Antibody side chains at the surface of Mini-ribonuclease 3

The target was Mini-ribonuclease 3 from Fusobacteriaceae: MVSINLKETNGLVLAYLGDSVWETYVREYFVLKGFNLRNLNNNVVKHVNAKAQSEILKKILPEVDEKYLQIINKAKNGNIKSFPQTCTVMEYREATGFEAYIAALYIDGEIEKIKGIIKNNIG

The starting antibody Fv, with heavy (HC) and light (LC) chains each numbered sequentially, was: VH: QVQLVQSGAEVKKPGSSVKVSCKASGGDFNFDLLHWVRQAPGQGLEWMGGIILLLGSTDYNQRFKGRVTITADESTSTAYMELSSLRSEDTAVYYCARRLRPSDPYNRRGYWGQGTLVTVSS VL: DIVMTQTPLSLSVTPGQPASISCRSSQSLVSFSGYTLLHWYLQKPGQSPQLLIYFVSNRASGVPDRFSGSGSGTDFTLKISRVEAEDVGVYYCMQTLQDSLTFGQGTKLEIK

Co-folded model of the target and the binder:
């Protein structure tokens, strides 16, 4: 079932997967609320950008298990090549850590935790 | 055994600052989440802020915004809380503690420092 | 901030009798991780607060089994099945869900 080894996978590679996973569940959340396409895009974009992800990470960190804290830290400290003008380097690094965490939850089958993060932090 | 040991009592004048230390000692205890709580004489407990040592991330009670700075020195396993612009109502016992989090094996021990009395008087 | 309301604020109990303390939060304490982030502390006279119960119902190390916690969502209870002289002090509930962690007002337990 699980094919990706969390301990052996580069943190930036995990964040790459986590970007897609996070957006998938954020989109699902707003589709279920019945938004038209324009309002769907506007609301999703607010929550999948680096600044928003950085803010969510800060709020959830106290509840994150030690296993995942290490994954977040590894991804946060990865070698980045560039980052969007719309955020600081620190916000980008924190968002990368958040996305690695989301990927790790997904790989471990912890989908209800991902949905819980959305429920508690988006709306 | 693992302990949180705080610096000694202090007497301060209004307008000054105080810096209270909290050293973890004994064992291989991880300092990932540490926070500060104070208790004025005859009153309840008030959370001041915390730090996630692994990530260097700090979080503060908004009521203390701008007056509290929490730092840590990983090499000495010591956290610090500095409170500036002291007022008489800041007279309290200041505690450091390990913050409870899910799946932390140290939760059941409930580690708290012994407390540091800070008295602010003219 | 999440408001934590304890009742009663004072409790006088004959030794050997049960005691019950309620704590109500202004919003659900269920986190994204599925845990309910409600804890109980006892502060004995002249001492630091000591952890009694964490995550609603888990007894901390060295806490006698006459202490038990229960509840869900917003309503929580600490029970002492048989109060002993060493149980005197102030009991606090605390939530760790929000950024600004908050405590209840405290419940002073005395022996009658």
């Amino acid at each position: 079932m699980v094919s990706i080894n969390l301990k052996e996978t580069n943190g930036l590679v995990l964040a790459y997967l986590g970007d897609s996973v996070w957006e998938t569940y954020v989109r699902e959340y707003f589709v279920l609320k019945g938004f038209n396409l324009r309002n769907l895009n506007n609301n999703v974009v607010k929550h999948v950008n680096a600044k928003a992800q950085s803010e969510i990470l800060k709020k959830i960190l106290p509840e994150v298990d030690e296993k995942y804290l290490q994954i977040i830290n590894k991804a946060k400290n990865g070698n980045i090549k560039s980052f969007p003008q719309t955020c600081t380097v620190m916000e980008y690094r924190e968002a990368t850590g958040f996305e690695a965490y989301i990927a790790a939850l997904y790989i471990d089958g912890e989908i209800e935790k991902i949905k819980g993060i959305i429920k508690n932090n988006i709306g | 055994q693992v302990q949180l040991v705080q610096s000694g009592a202090e007497v301060k004048k209004p307008g000054s600052s105080v810096k209270v230390s909290c050293k973890a000692s004994g064992g291989d205890f991880n300092f990932d989440l540490l926070h500060w709580v104070r208790q004025a004489p005859g009153q309840g407990l008030e959370w001041m802020g915390g730090i996630i040592l692994l990530l260097g991330s700090t979080d503060y009670n908004q009521r203390f915004k701008g007056r509290v700075t929490i730092t840590a020195d990983e090499s000495t396993s010591t956290a610090y809380m500095e409170l500036s612009s002291l007022r008489s109502e800041d007279t309290a016992v200041y505690y450091c503690a390990r913050r409870l989090r899910p799946s932390d094996p140290y939760n059941r021990r409930g580690y708290w420092g012994q407390g540091t009395l800070v008295t602010v008087s003219s | 901030d999440i408001v934590m309301t304890q009742t009663p604020l004072s409790l006088s109990v004959t030794p050997g009798q049960p005691a019950s303390i309620s704590c109500r939060s202004s919003q659900s304490l269920v986190s994204f991780s599925g845990y309910t982030l409600l804890h109980w502390y006892l502060q004995k006279p002249g001492q630091s607060p000591q952890l009694l119960i964490y995550f609603v119902s888990n007894r901390a190390s060295g806490v006698p089994d006459r202490f038990s916690g229960s509840g869900s969502g917003t309503d929580f209870t600490l029970k002492i099945s048989r109060v002993e002289a060493e149980d005197v002090g102030v009991y606090y509930c605390m939530q760790t869900l929000q950024d600004s962690l908050t405590f209840g007002q405290g419940t002073k337990l005395e022996i009658k």

All structures here were computed, so every effect on binding is a prediction rather than a measurement.

The first variant, HC L33->A with LC S31->Y, was predicted to bind more loosely than the starting design, which remained the template, the best design so far. HC L33 had rested against target P62, and LC S31 had hydrogen-bonded to target E63. The variant could not be placed reliably, but alanine may have been too short to reach the proline, or tyrosine too bulky beside the glutamate.

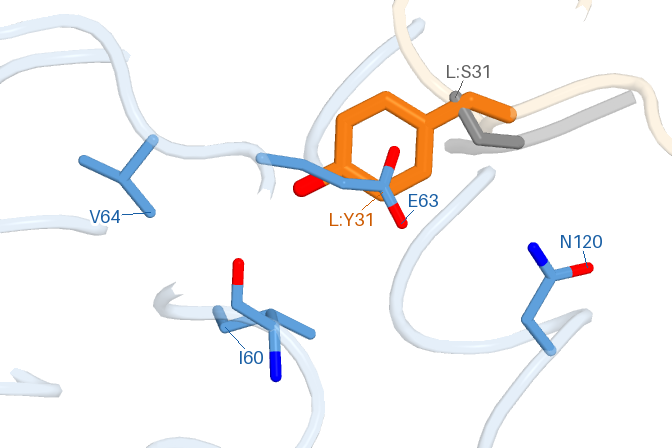
LC S31->Y is overlaid on the earlier pose near target I60, E63, V64 and N120, with the old side chain gray, the new one orange and the target's residues blue. These views use one predicted model apiece and draw its polar contacts as dashes; the discussion ignores those that don't recur across predictions.

Against the template, HC F31->T with LC D99->Y was predicted to give a better binder. HC F31 had made no steady contact, whereas threonine packed against target E66. LC D99 had grazed target K59, whereas tyrosine lay against target L61 and P62, nonpolar partners that plausibly suited a ring better than a carboxylate. HC R99 also gained a hydrogen bond to the backbone of target P62. Both replacements entered the template.

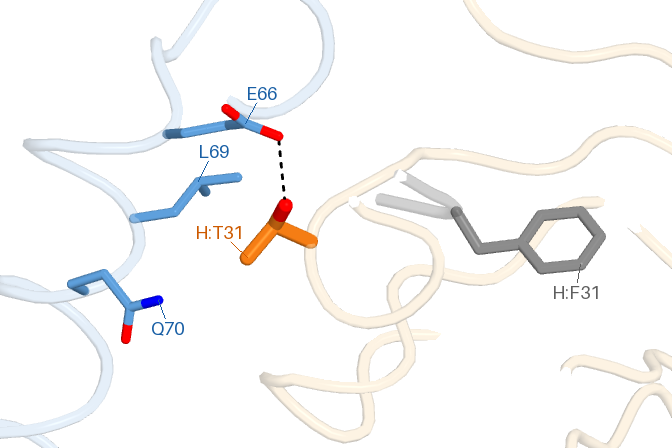
HC F31->T is shown near target E66, L69 and Q70, with the old binder overlaid on the new pose.

With HC T58->I and LC S33->T, predicted binding improved, and both were kept. HC position 58 lost its faint contact with target K58. In the template, LC S33 had only brushed target E63 and K113, but threonine both hydrogen-bonded to that glutamate and packed against it. Its extra methyl group may have helped hold the hydroxyl in place.

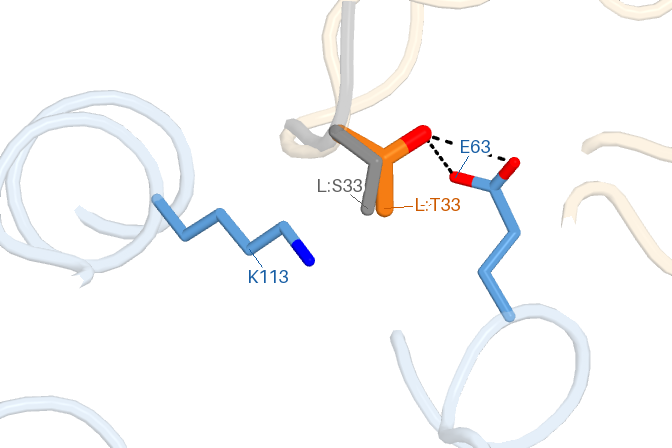
LC S33->T is shown beside target E63 and K113.

LC F32->V with LC L37->K was flagged as probably binding far more loosely, and the template stood. LC F32 had nestled among target I60, E63, Y101, K113, G116 and I117, while LC L37 lay against target E63. No dependable pose emerged. Valine was probably too small to fill the ring's place, although the charge introduced by lysine could also have mattered.

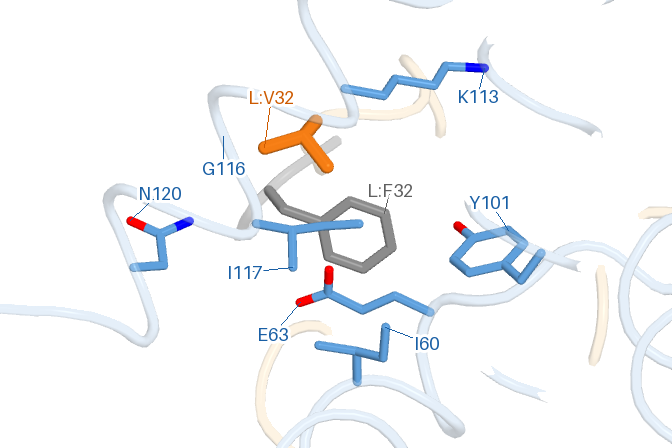
LC F32->V is shown among target I60, E63, Y101, K113, G116 and I117.

Compared with the template, LC T33->Y with LC Y99->L was predicted to make a far poorer binder and was dropped. It removed the threonine that bonded to target E63 and the ring that covered target P62. The variant's placement was uncertain, but a tyrosine hydroxyl sits much farther from the backbone than threonine's and may have been unable to make the same bond.

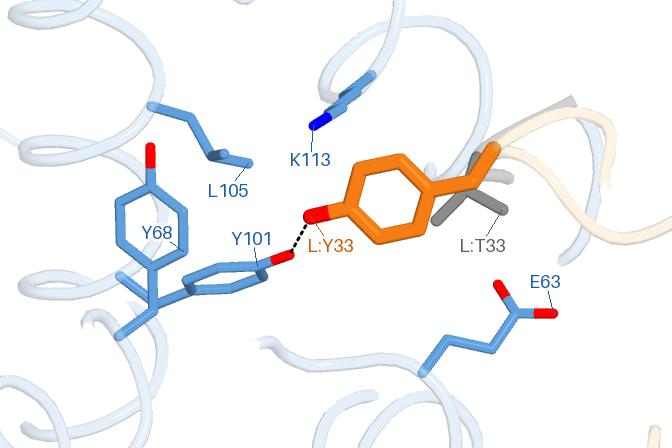
LC T33->Y is shown near target E63, Y68, Y101, L105 and K113.

When it came to HC I52->L with LC S31->G, computed binding became far better, and this variant became the template. HC I52 had skimmed target L61 and L69, whereas leucine, which branches farther out, packed against the latter. Glycine gave up the hydrogen bond from LC S31 to target E63, but the neighboring LC F32 backbone gained one to that residue, perhaps because glycine let the loop adjust. Elsewhere, HC L55 reached target I72 and HC R101 bonded to the backbone of target V64, while LC Y99 eased off target P62. Neither replacement could be credited alone.

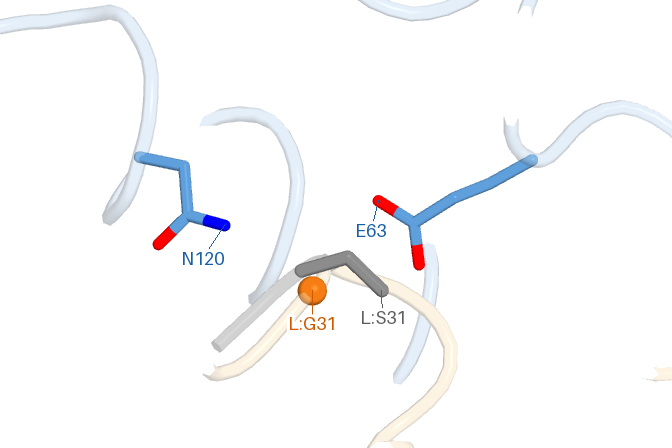
LC S31->G is shown beside target E63 and N120.

The prediction for HC P102->L with LC F32->L was much looser binding, so neither was kept. HC position 102 lost only a marginal contact with target P62. LC L32 still met target E63, G116 and I117, but no longer reached target I60, Y101 or K113, and hydrogen bonds to target D65 and N120 disappeared elsewhere. This suggested that the site needed the breadth of an aromatic ring as well as hydrophobicity.

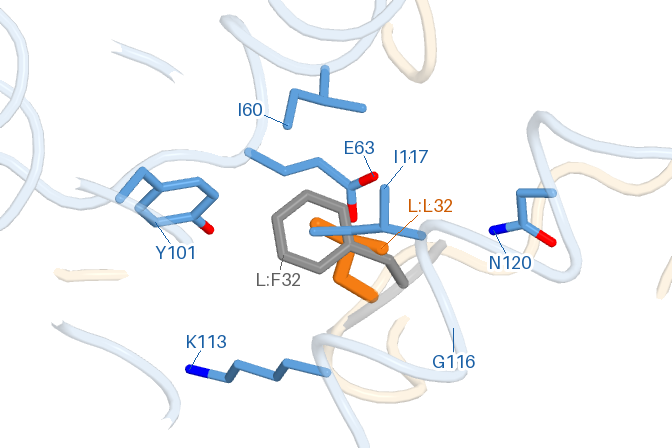
LC F32->L is shown among target I60, E63, Y101, K113, G116 and I117.

Set against the template, HC T31->K with HC L55->W was predicted to be a much poorer binder and was discarded. Lysine formed a salt bridge with target E66 but traded threonine's contact with target L69 for target Q70. Tryptophan kept leucine's contacts and added target L57, K76 and E94 as packing partners. However, HC L52 came away from target L69, and HC L54 from target Q70. The larger side chains may have gained their contacts at their neighbors' expense.

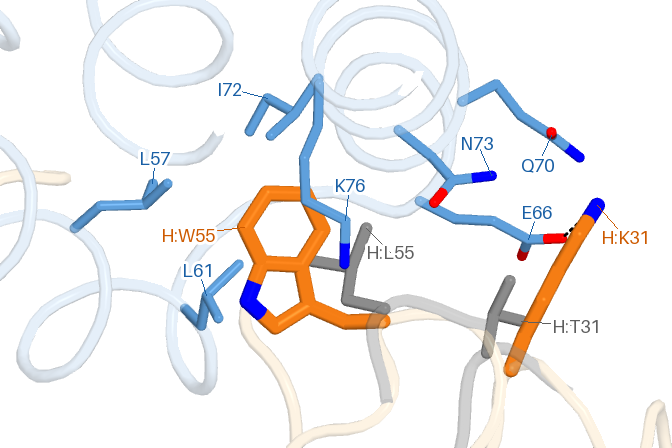
HC L55->W and HC T31->K are shown with target L57, L61, E66, Q70, I72, N73 and K76.

As for HC I58->T with LC Y99->D, both returns to starting residues, predicted binding became far worse, and the template was retained. HC I58 had only grazed target K58, and threonine made no steady contact. LC position 99 shifted from light contacts with target K58, L61 and P62 to light ones with target K58 and K59. These small changes explained little. The cost may have been indirect, since HC L52 and HC L54 both lost target L69, and HC T31 lost target E66.

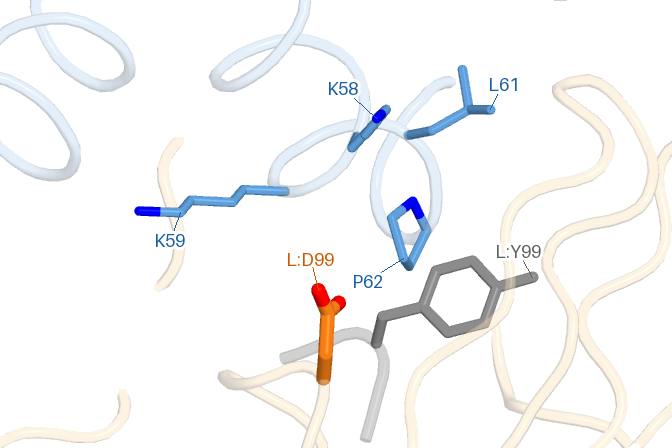
LC Y99->D is shown near target K58, K59, L61 and P62.

HC S57->E with LC L37->V came out as far looser in the prediction and was not carried forward. HC S57 had brushed target L61, while glutamate formed a salt bridge with target K58. Valine, like leucine before it, packed against target E63. The contacts did not explain the loss, though exposed salt bridges often repay little of the cost of shedding water.

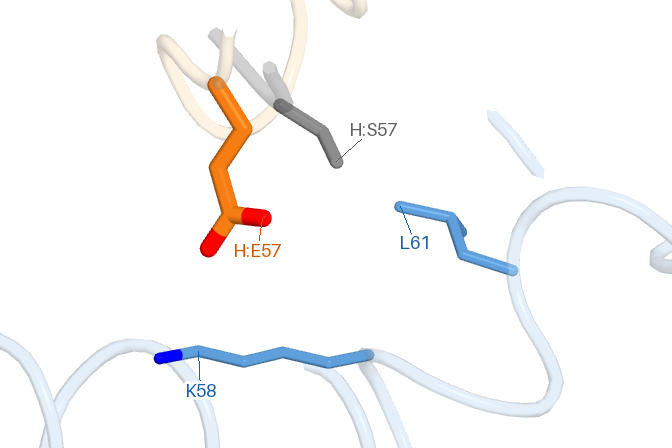
HC S57->E is shown beside target K58 and L61.

Relative to the template, HC R101->N with LC G31->R was expected to leave a far poorer binder and was set aside. HC R101 had hydrogen-bonded to the backbone of target V64, and LC G31 had sat close to target E63 and N120. No trustworthy pose was found. Asparagine may have fallen short of that backbone, or arginine may have crowded LC position 31, as suspected earlier for tyrosine.

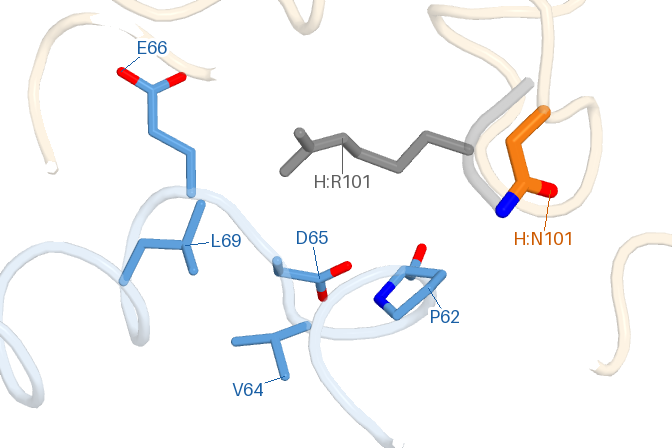
HC R101->N is overlaid on the earlier pose near target P62, V64, D65, E66 and L69.

With HC L33->W and HC L52->I, modeled binding worsened, leaving the template unchanged. Tryptophan kept leucine's contact with target P62 and added target L61, but isoleucine lost target L69. HC T31 also left that leucine, and the hydrogen bonds to target D65 and N120 were lost. This fitted a preference for leucine at HC position 52, although tryptophan's bulk could equally have shifted the interface.

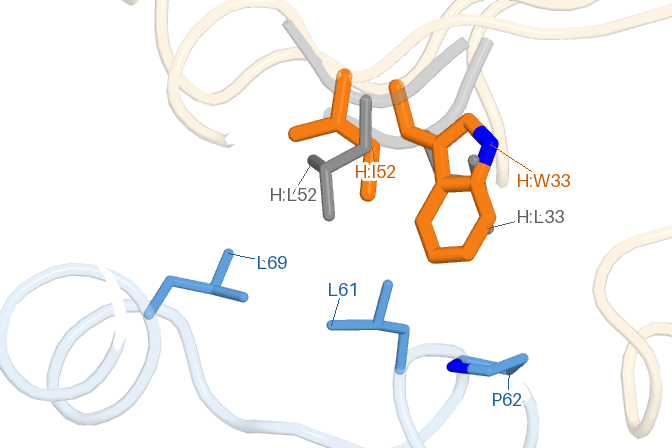
HC L33->W and HC L52->I are shown with target L61, P62 and L69.

HC R101->V with HC S103->H was flagged for much weaker predicted binding and was not adopted. HC R101 and HC S103 had hydrogen-bonded to the target's V64 backbone and D65, respectively. The variant's position remained unresolved, but both bonds may have been lost, since a valine side chain has no donor and histidine needs more room than serine.

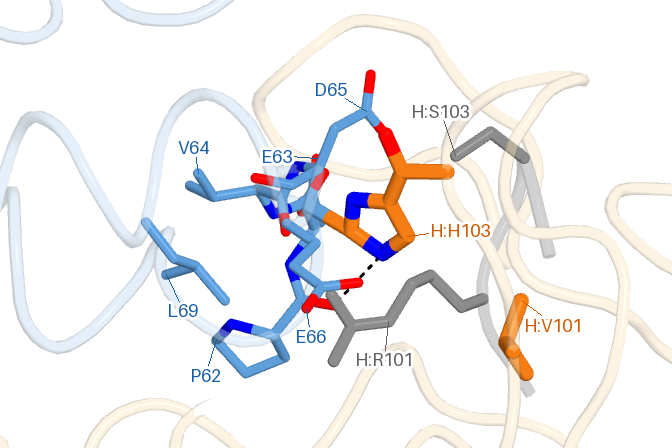
HC S103->H and HC R101->V are shown near target P62, E63, V64, D65 and E66.

Against the template, HC S103->M with LC F32->K was predicted to give a far poorer binder, and neither was retained. Methionine lacked the hydroxyl that had bonded to target D65, and lysine put a charge in place of the ring beside target I60, Y101 and I117. Either could have been costly, but there was no reliable complex to inspect.

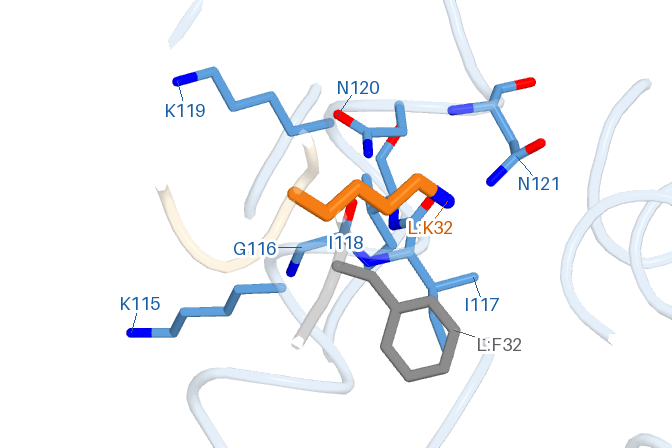
LC F32->K is overlaid on the earlier pose near target G116, I117 and N120.

The best design overall carried HC F31->T, I52->L and T58->I, together with LC S31->G, S33->T and D99->Y. It had a confidently modeled interface and was predicted to bind far better than the start.

Its sequence was: VH: QVQLVQSGAEVKKPGSSVKVSCKASGGDFNTDLLHWVRQAPGQGLEWMGGILLLLGSIDYNQRFKGRVTITADESTSTAYMELSSLRSEDTAVYYCARRLRPSDPYNRRGYWGQGTLVTVSS VL: DIVMTQTPLSLSVTPGQPASISCRSSQSLVGFTGYTLLHWYLQKPGQSPQLLIYFVSNRASGVPDRFSGSGSGTDFTLKISRVEAEDVGVYYCMQTLQYSLTFGQGTKLEIK

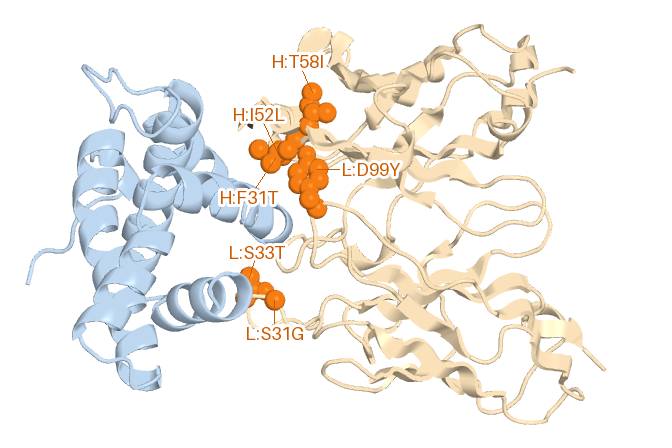
The whole final complex is shown with the target pale blue, the binder pale orange and the side chains that differ from the start as orange spheres.

On the light chain, the predictions favored an aromatic ring at LC F32, seated among target I60, Y101, K113, G116 and I117. Around target E63 they favored tiny LC G31, the compact hydroxyl-bearing LC T33 and nonpolar LC L37. Designs with LC Y99 and HC I58 also fared better, although both ended at the fringe of the interface.

On the heavy chain, they favored leucines at HC positions 33, 52, 54 and 55 over target L61, P62, L69 and I72, with a small HC T31 beside target E66. Polar links came from HC R101 to the target V64 backbone and from HC S103 to target D65. HC D59, which was never varied, formed a salt bridge with target K58.

Because replacements came in pairs, each preference remained an inference. Together, the predictions argued against shrinking or charging LC F32, putting bulk at LC positions 31 and 33, replacing the heavy-chain leucines with tryptophan, or removing the donors at HC positions 101 and 103. An added salt bridge was no guarantee of better predicted binding.